User: A loop glycine offers its bare backbone at this site on the target, alanine acetyl transferase from Loigolactobacillus. How does a 94-residue minibinder meet it?

Target: MQTQAFARVLLPHYELRFLNTVPAKGVYALRHDTTIAAATGRSTDYDLTATMQYISRMLTGTQRGNYLMWGIMDRQTDEFYGLIQLWHFQKQTAEVGYEILSQWQRHGIMQEVLPQVAQLAFEQLDIKRLYAVTGEANLPSRRLLEKVGFQLDSNYHEKLYTFQQTELALVRYQLDAKK

Starting binder: MELSDERKIEAARRLRKKFDDFLAETGIRDVGLVRYVKSFLRRLIEDPEEVSTDELADEVMYFIDAIAKQVPDSPDLAELVREAREIVDEAVGN

Advisor: Binder helix 2 hydrogen-bonds to that glycine, target Gly41, and lies across the target's strands, while helix 3 faces target Arg57 and Arg64. All structures and binding effects here are computed predictions, not measurements.

User: In round one, V31I alters helix 2's valine, which contacts target Gly41, Leu160, Leu168 and Leu170, and Y62Q alters helix 3's tyrosine against target Arg57. What are they likely to do to binding?

Advisor: Likely diminish it greatly, so the start remains the running best. Ile31 loses target Leu170, although Gln62 still touches Arg57. Binder Asp30 and Glu59 also lose their bonds to target Ser43 and Arg57, suggesting a shifted fit.

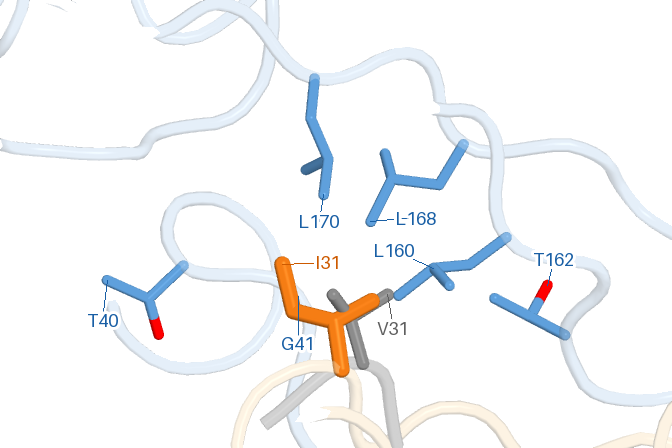
V31I, with the old side chain gray, the new orange, and target residues including Gly41 and Leu170 blue. Only one of the repeated predictions is pictured each time, with dashes for its possible hydrogen bonds; the description keeps to bonds found in a majority of the models.

User: R29V replaces a loop residue on target Phe163. In helix 2, R35V replaces the arginine contacting target Glu95, Trp87, Val133 and Leu160, and E46K a partner of target Gln90. What is the expected outcome?

Advisor: Probably much diminished binding, with no reliable pose. Valine cannot form the Glu95 salt bridge, which may contribute.

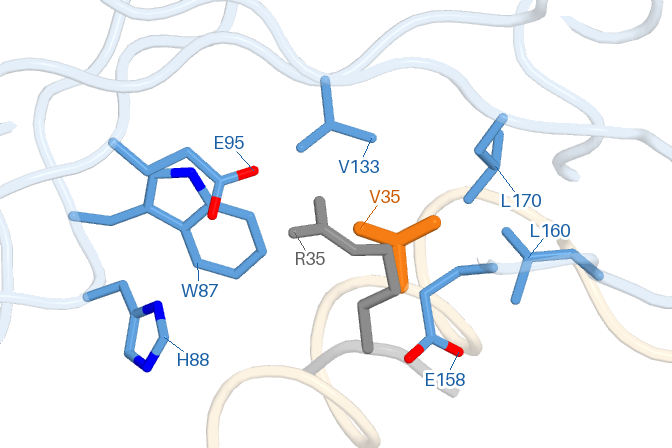
R35V near target Trp87 and Glu95.

User: Should binding hold, rise or fall with R29L, beside target Phe163, plus E55W in helix 3, where glutamate touches target Arg64 and hydrogen-bonds to Asn66?

Advisor: It likely falls. Leu29 only grazes Phe163, and Trp55 rests against both old partners without the hydrogen bond. Binder Gly32 also loses its bond to target Gly41. Added packing seemingly fails to compensate.

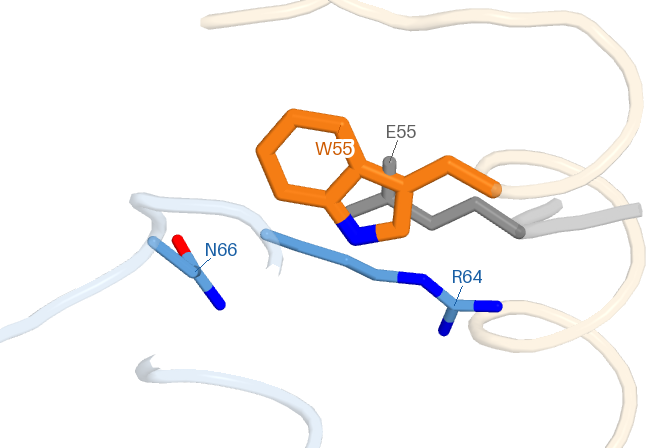
E55W beside target Arg64 and Asn66.

User: Is binding preserved with R35E, R42N and E46M, replacing helix 2's partners for target Glu95 and Gln90?

Advisor: No, it is predicted to fall sharply. No dependable pose emerges, but binder Glu35 could repel Glu95.

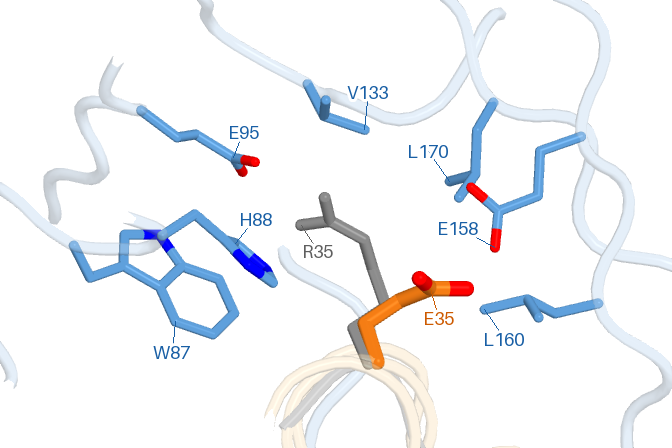
R35E overlaid on the earlier pose, near target Glu95.

User: Binder loop residue Asp30 touches target Arg42 and hydrogen-bonds to Ser43, while helix 2's Ser39 bonds to target His88. Do D30H and S39Q leave affinity intact?

Advisor: No, predicted affinity drops. His30 still touches target Arg42, and Gln39 lies against Trp87 and His88. Both hydrogen bonds disappear, as does binder Gly32's to Gly41, so a looser hold on the target loop may matter.

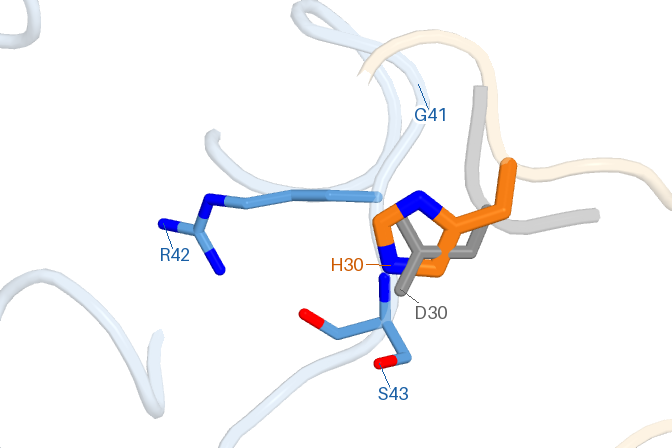
D30H beside target Arg42 and Ser43.

User: Do D30N, at that same loop position, and V34F, where helix 2 touches target Leu160, make a weaker binder?

Advisor: Yes, far weaker in the prediction, with placement uncertain. Lost charge or a crowding phenyl ring could be responsible.

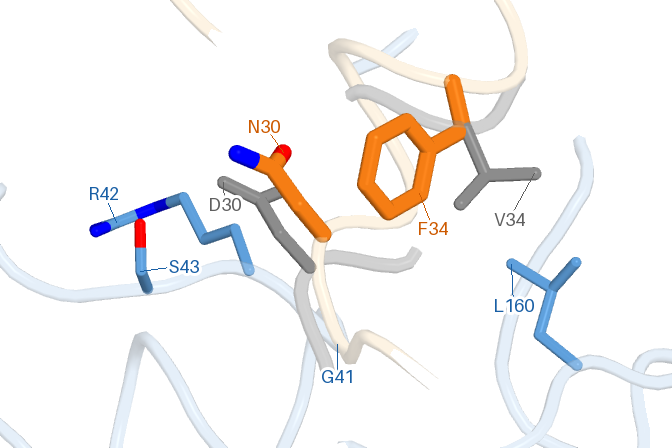
D30N and V34F with target Ser43 and Leu160.

User: In helix 3, Lys69 grazes target Gln53 and Gln70 hydrogen-bonds to target Ser43. What are K69Y and Q70E likely to do?

Advisor: Likely diminish binding. Tyr69 meets target Ala50 and Gln53, and Glu70 keeps the Ser43 bond. Binder Glu59 replaces Arg43 in bonding to target Asn66. Binder Asp30 and Gly32 lose their bonds to the target loop, perhaps outweighing the gains.

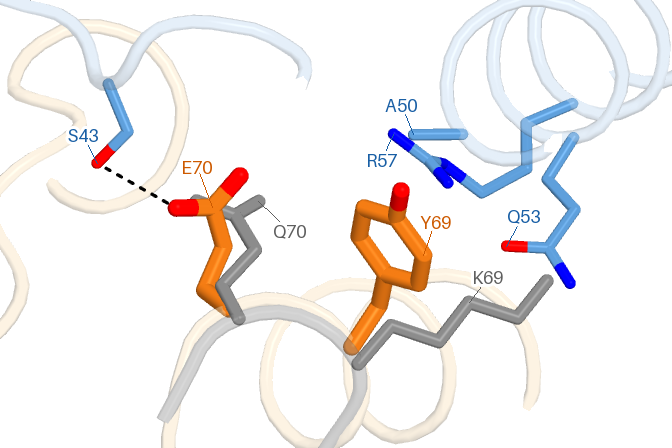
K69Y and Q70E near target Ser43 and Gln53, with the old binder overlaid on the new pose.

User: What is expected from K38T, R42Y and Y62L? Helix 2's Lys38 skims target Glu158 and Leu160, binder Arg42 bonds to target Gln90, and Tyr62 touches target Arg57.

Advisor: Probably much diminished binding. Without a trustworthy pose, contacts cannot explain it.

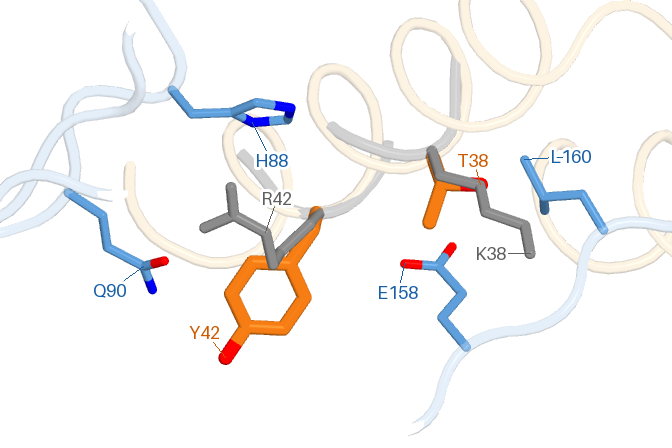
R42Y and K38T overlaid on the earlier pose, near target Gln90 and Glu158.

User: S39E and R43Y replace helix 2's hydrogen-bond partners for target His88 and Asn66. Should this variant keep, gain or lose binding?

Advisor: It likely loses a great deal. Its placement is unresolved, though added negative charge near target Glu158 might be unfavorable.

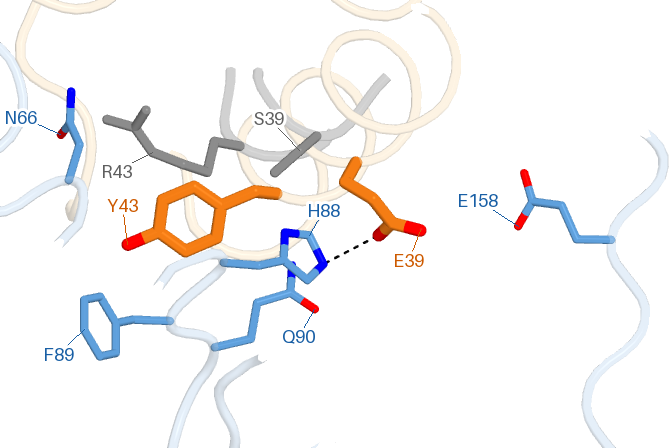
S39E and R43Y with target Asn66, His88 and Glu158.

User: Is binding preserved with D30T, at the contact with target Ser43, and E59Q, at helix 3's salt bridge to target Arg57?

Advisor: No, modelled binding is greatly reduced, with no convincing pose. Both replacements remove negative charge beside target arginines, a plausible cost.

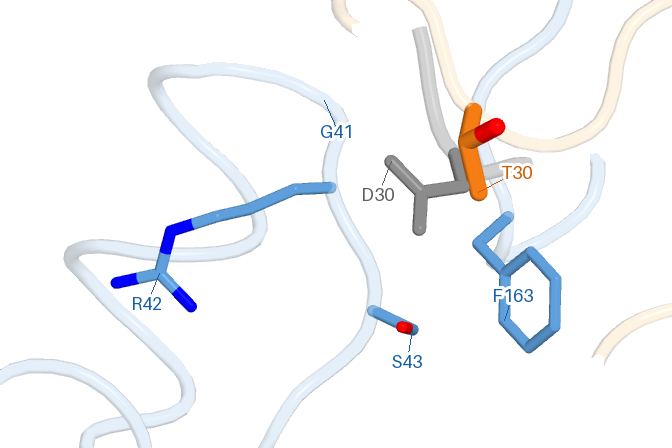
D30T near target Arg42 and Ser43.

User: Does affinity survive L23I, where helix 1 brushes target Tyr161, together with D30R, beside target Arg42?

Advisor: No, computed affinity drops steeply. The arrangement is uncertain, but binder Arg30 could repel target Arg42.

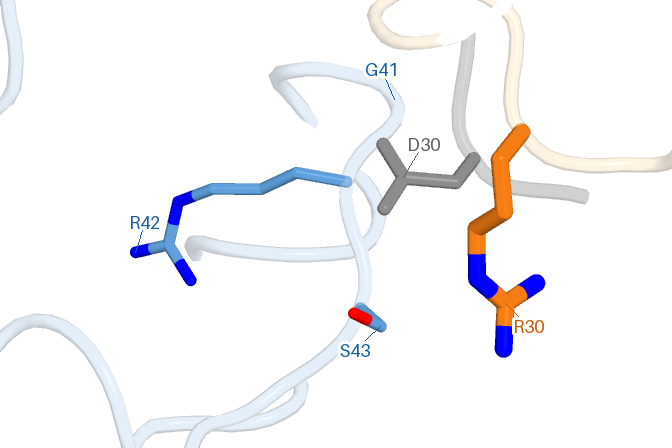
D30R beside target Arg42 and Ser43.

User: Do R43E, E49D and R82E weaken the binder? Arg43 bonds to target Asn66, while loop Glu49 and helix 4's Arg82 have no steady target contact.

Advisor: Yes, it is predicted to be far weaker, with no settled pose. Position 43 is the natural suspect, but is not tested alone.

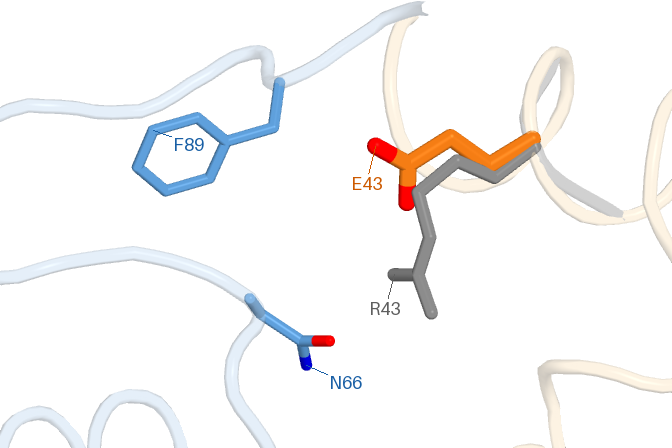
R43E overlaid on the earlier pose, near target Asn66 and Phe89.

User: What are R29M, E55Q and D58N likely to do? Binder Arg29 touches target Phe163, while helix 3's Glu55 and Asp58 meet target Arg64, the latter through a salt bridge.

Advisor: Likely diminish binding severely. New contacts are unclear, but neutralizing both acids may reduce attraction to Arg64.

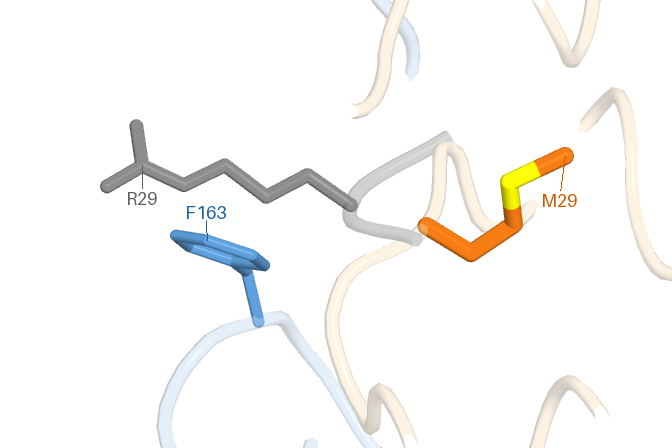
R29M overlaid on the earlier pose, beside target Phe163.

User: What outcome is expected from R35M, R42Y and D58N, replacing the partners of target Glu95, Gln90 and Arg64?

Advisor: Probably much poorer binding, without a credible pose. Removing the charges behind the Glu95 and Arg64 salt bridges could explain it.

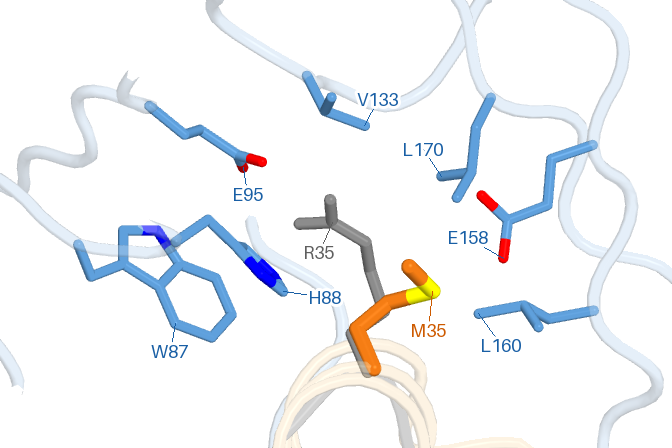
R35M overlaid on the earlier pose, near target Trp87 and Glu95.

User: Should binding hold, rise or fall with R29L, V31E and E59D, at the contacts with target Phe163, the leucine cluster and Arg57?

Advisor: It likely falls a long way. The pose is undetermined, but burying binder Glu31 among leucines would probably be costly.

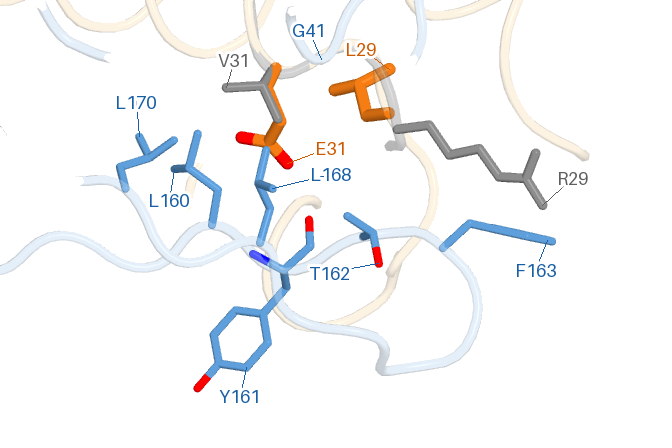
V31E and R29L overlaid on the earlier pose, near target Leu160, Phe163 and Leu168.

User: Is binding preserved with G32Q, S39F and D47S? Helix 2's Gly32 bonds to target Gly41 and Ser39 to target His88, while loop Asp47 has no steady partner.

Advisor: Preserved and improved in the prediction, so this becomes the running best. Gln32 keeps the Gly41 backbone bond, adds a hydrogen bond to target Thr40's backbone and leans on target Arg42. Phe39 rests against His88, and Ser47 stays uninvolved. A fuller grip on the target loop may explain the gain, though no replacement is isolated.

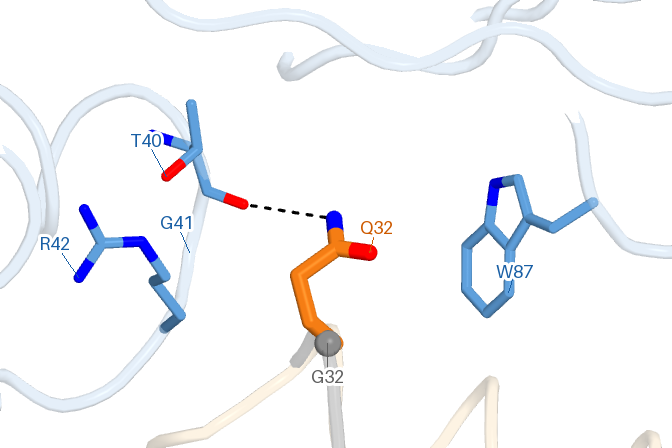
G32Q with target Thr40, Gly41 and Arg42.

User: On that design, do F39G, removing the ring against target His88, and A84G, in helix 4 without steady target contact, leave affinity unchanged?

Advisor: No, predicted affinity increases, and both are carried forward. Gly39 scarcely reaches His88, binder Arg42 gains packing against target Gln90, and binder Tyr36 loses a hydrogen bond to target Arg57. Removing bulk might let helix 2 settle, but the contacts give no clear explanation.

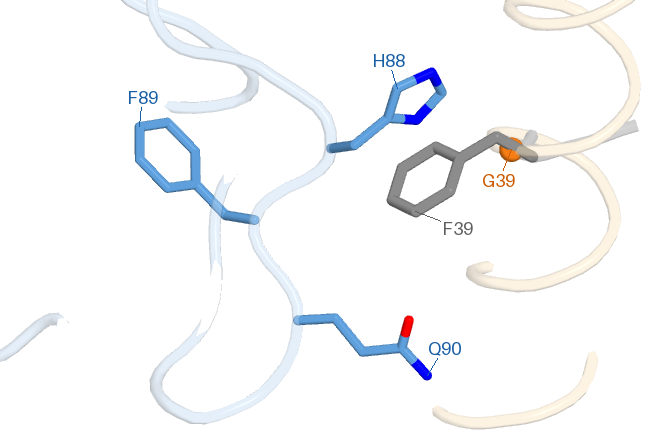
F39G near target His88 and Gln90.

User: Which design is best overall?

Advisor: This last one, predicted to bind far better than the start. It carries G32Q, S39G, D47S and A84G.

Final binder: MELSDERKIEAARRLRKKFDDFLAETGIRDVQLVRYVKGFLRRLIESPEEVSTDELADEVMYFIDAIAKQVPDSPDLAELVREGREIVDEAVGN

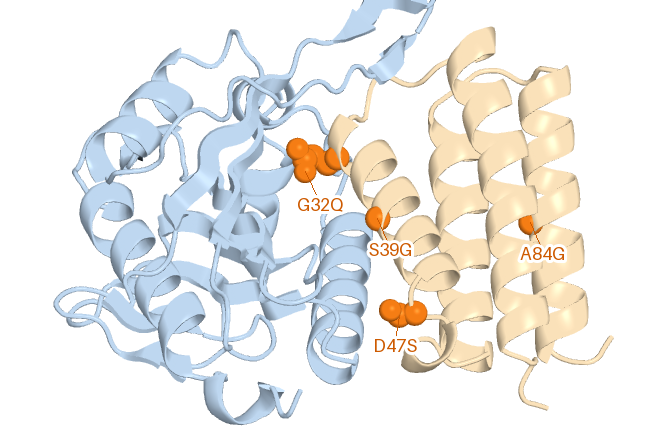
The final complex, with the target pale blue, the binder pale orange and side chains differing from the start as orange spheres.

User: What does this target want from a binder?

Advisor: The predictions favor a close hold on the target's Thr40 to Ser43 loop. That means aspartate at binder position 30, a compact valine at 31 that also fits the leucine cluster, and glutamine at 32 to reach exposed backbone.

Along helix 2, they favor Arg35 pairing with target Glu95, aromatic Tyr36 against target Trp87, and long polar side chains at 42, 43 and 46 for target Gln90 and Asn66. Position 39 appears not to need a hydrogen bond. On helix 3, they favor acids at 55, 58 and 59, along with Tyr62, facing target Arg64 and Arg57.

They disfavor charge among the leucines, neutralized salt bridges, and extra packing that costs bonds to the target loop. Because every round combines replacements, each single-position preference remains an inference.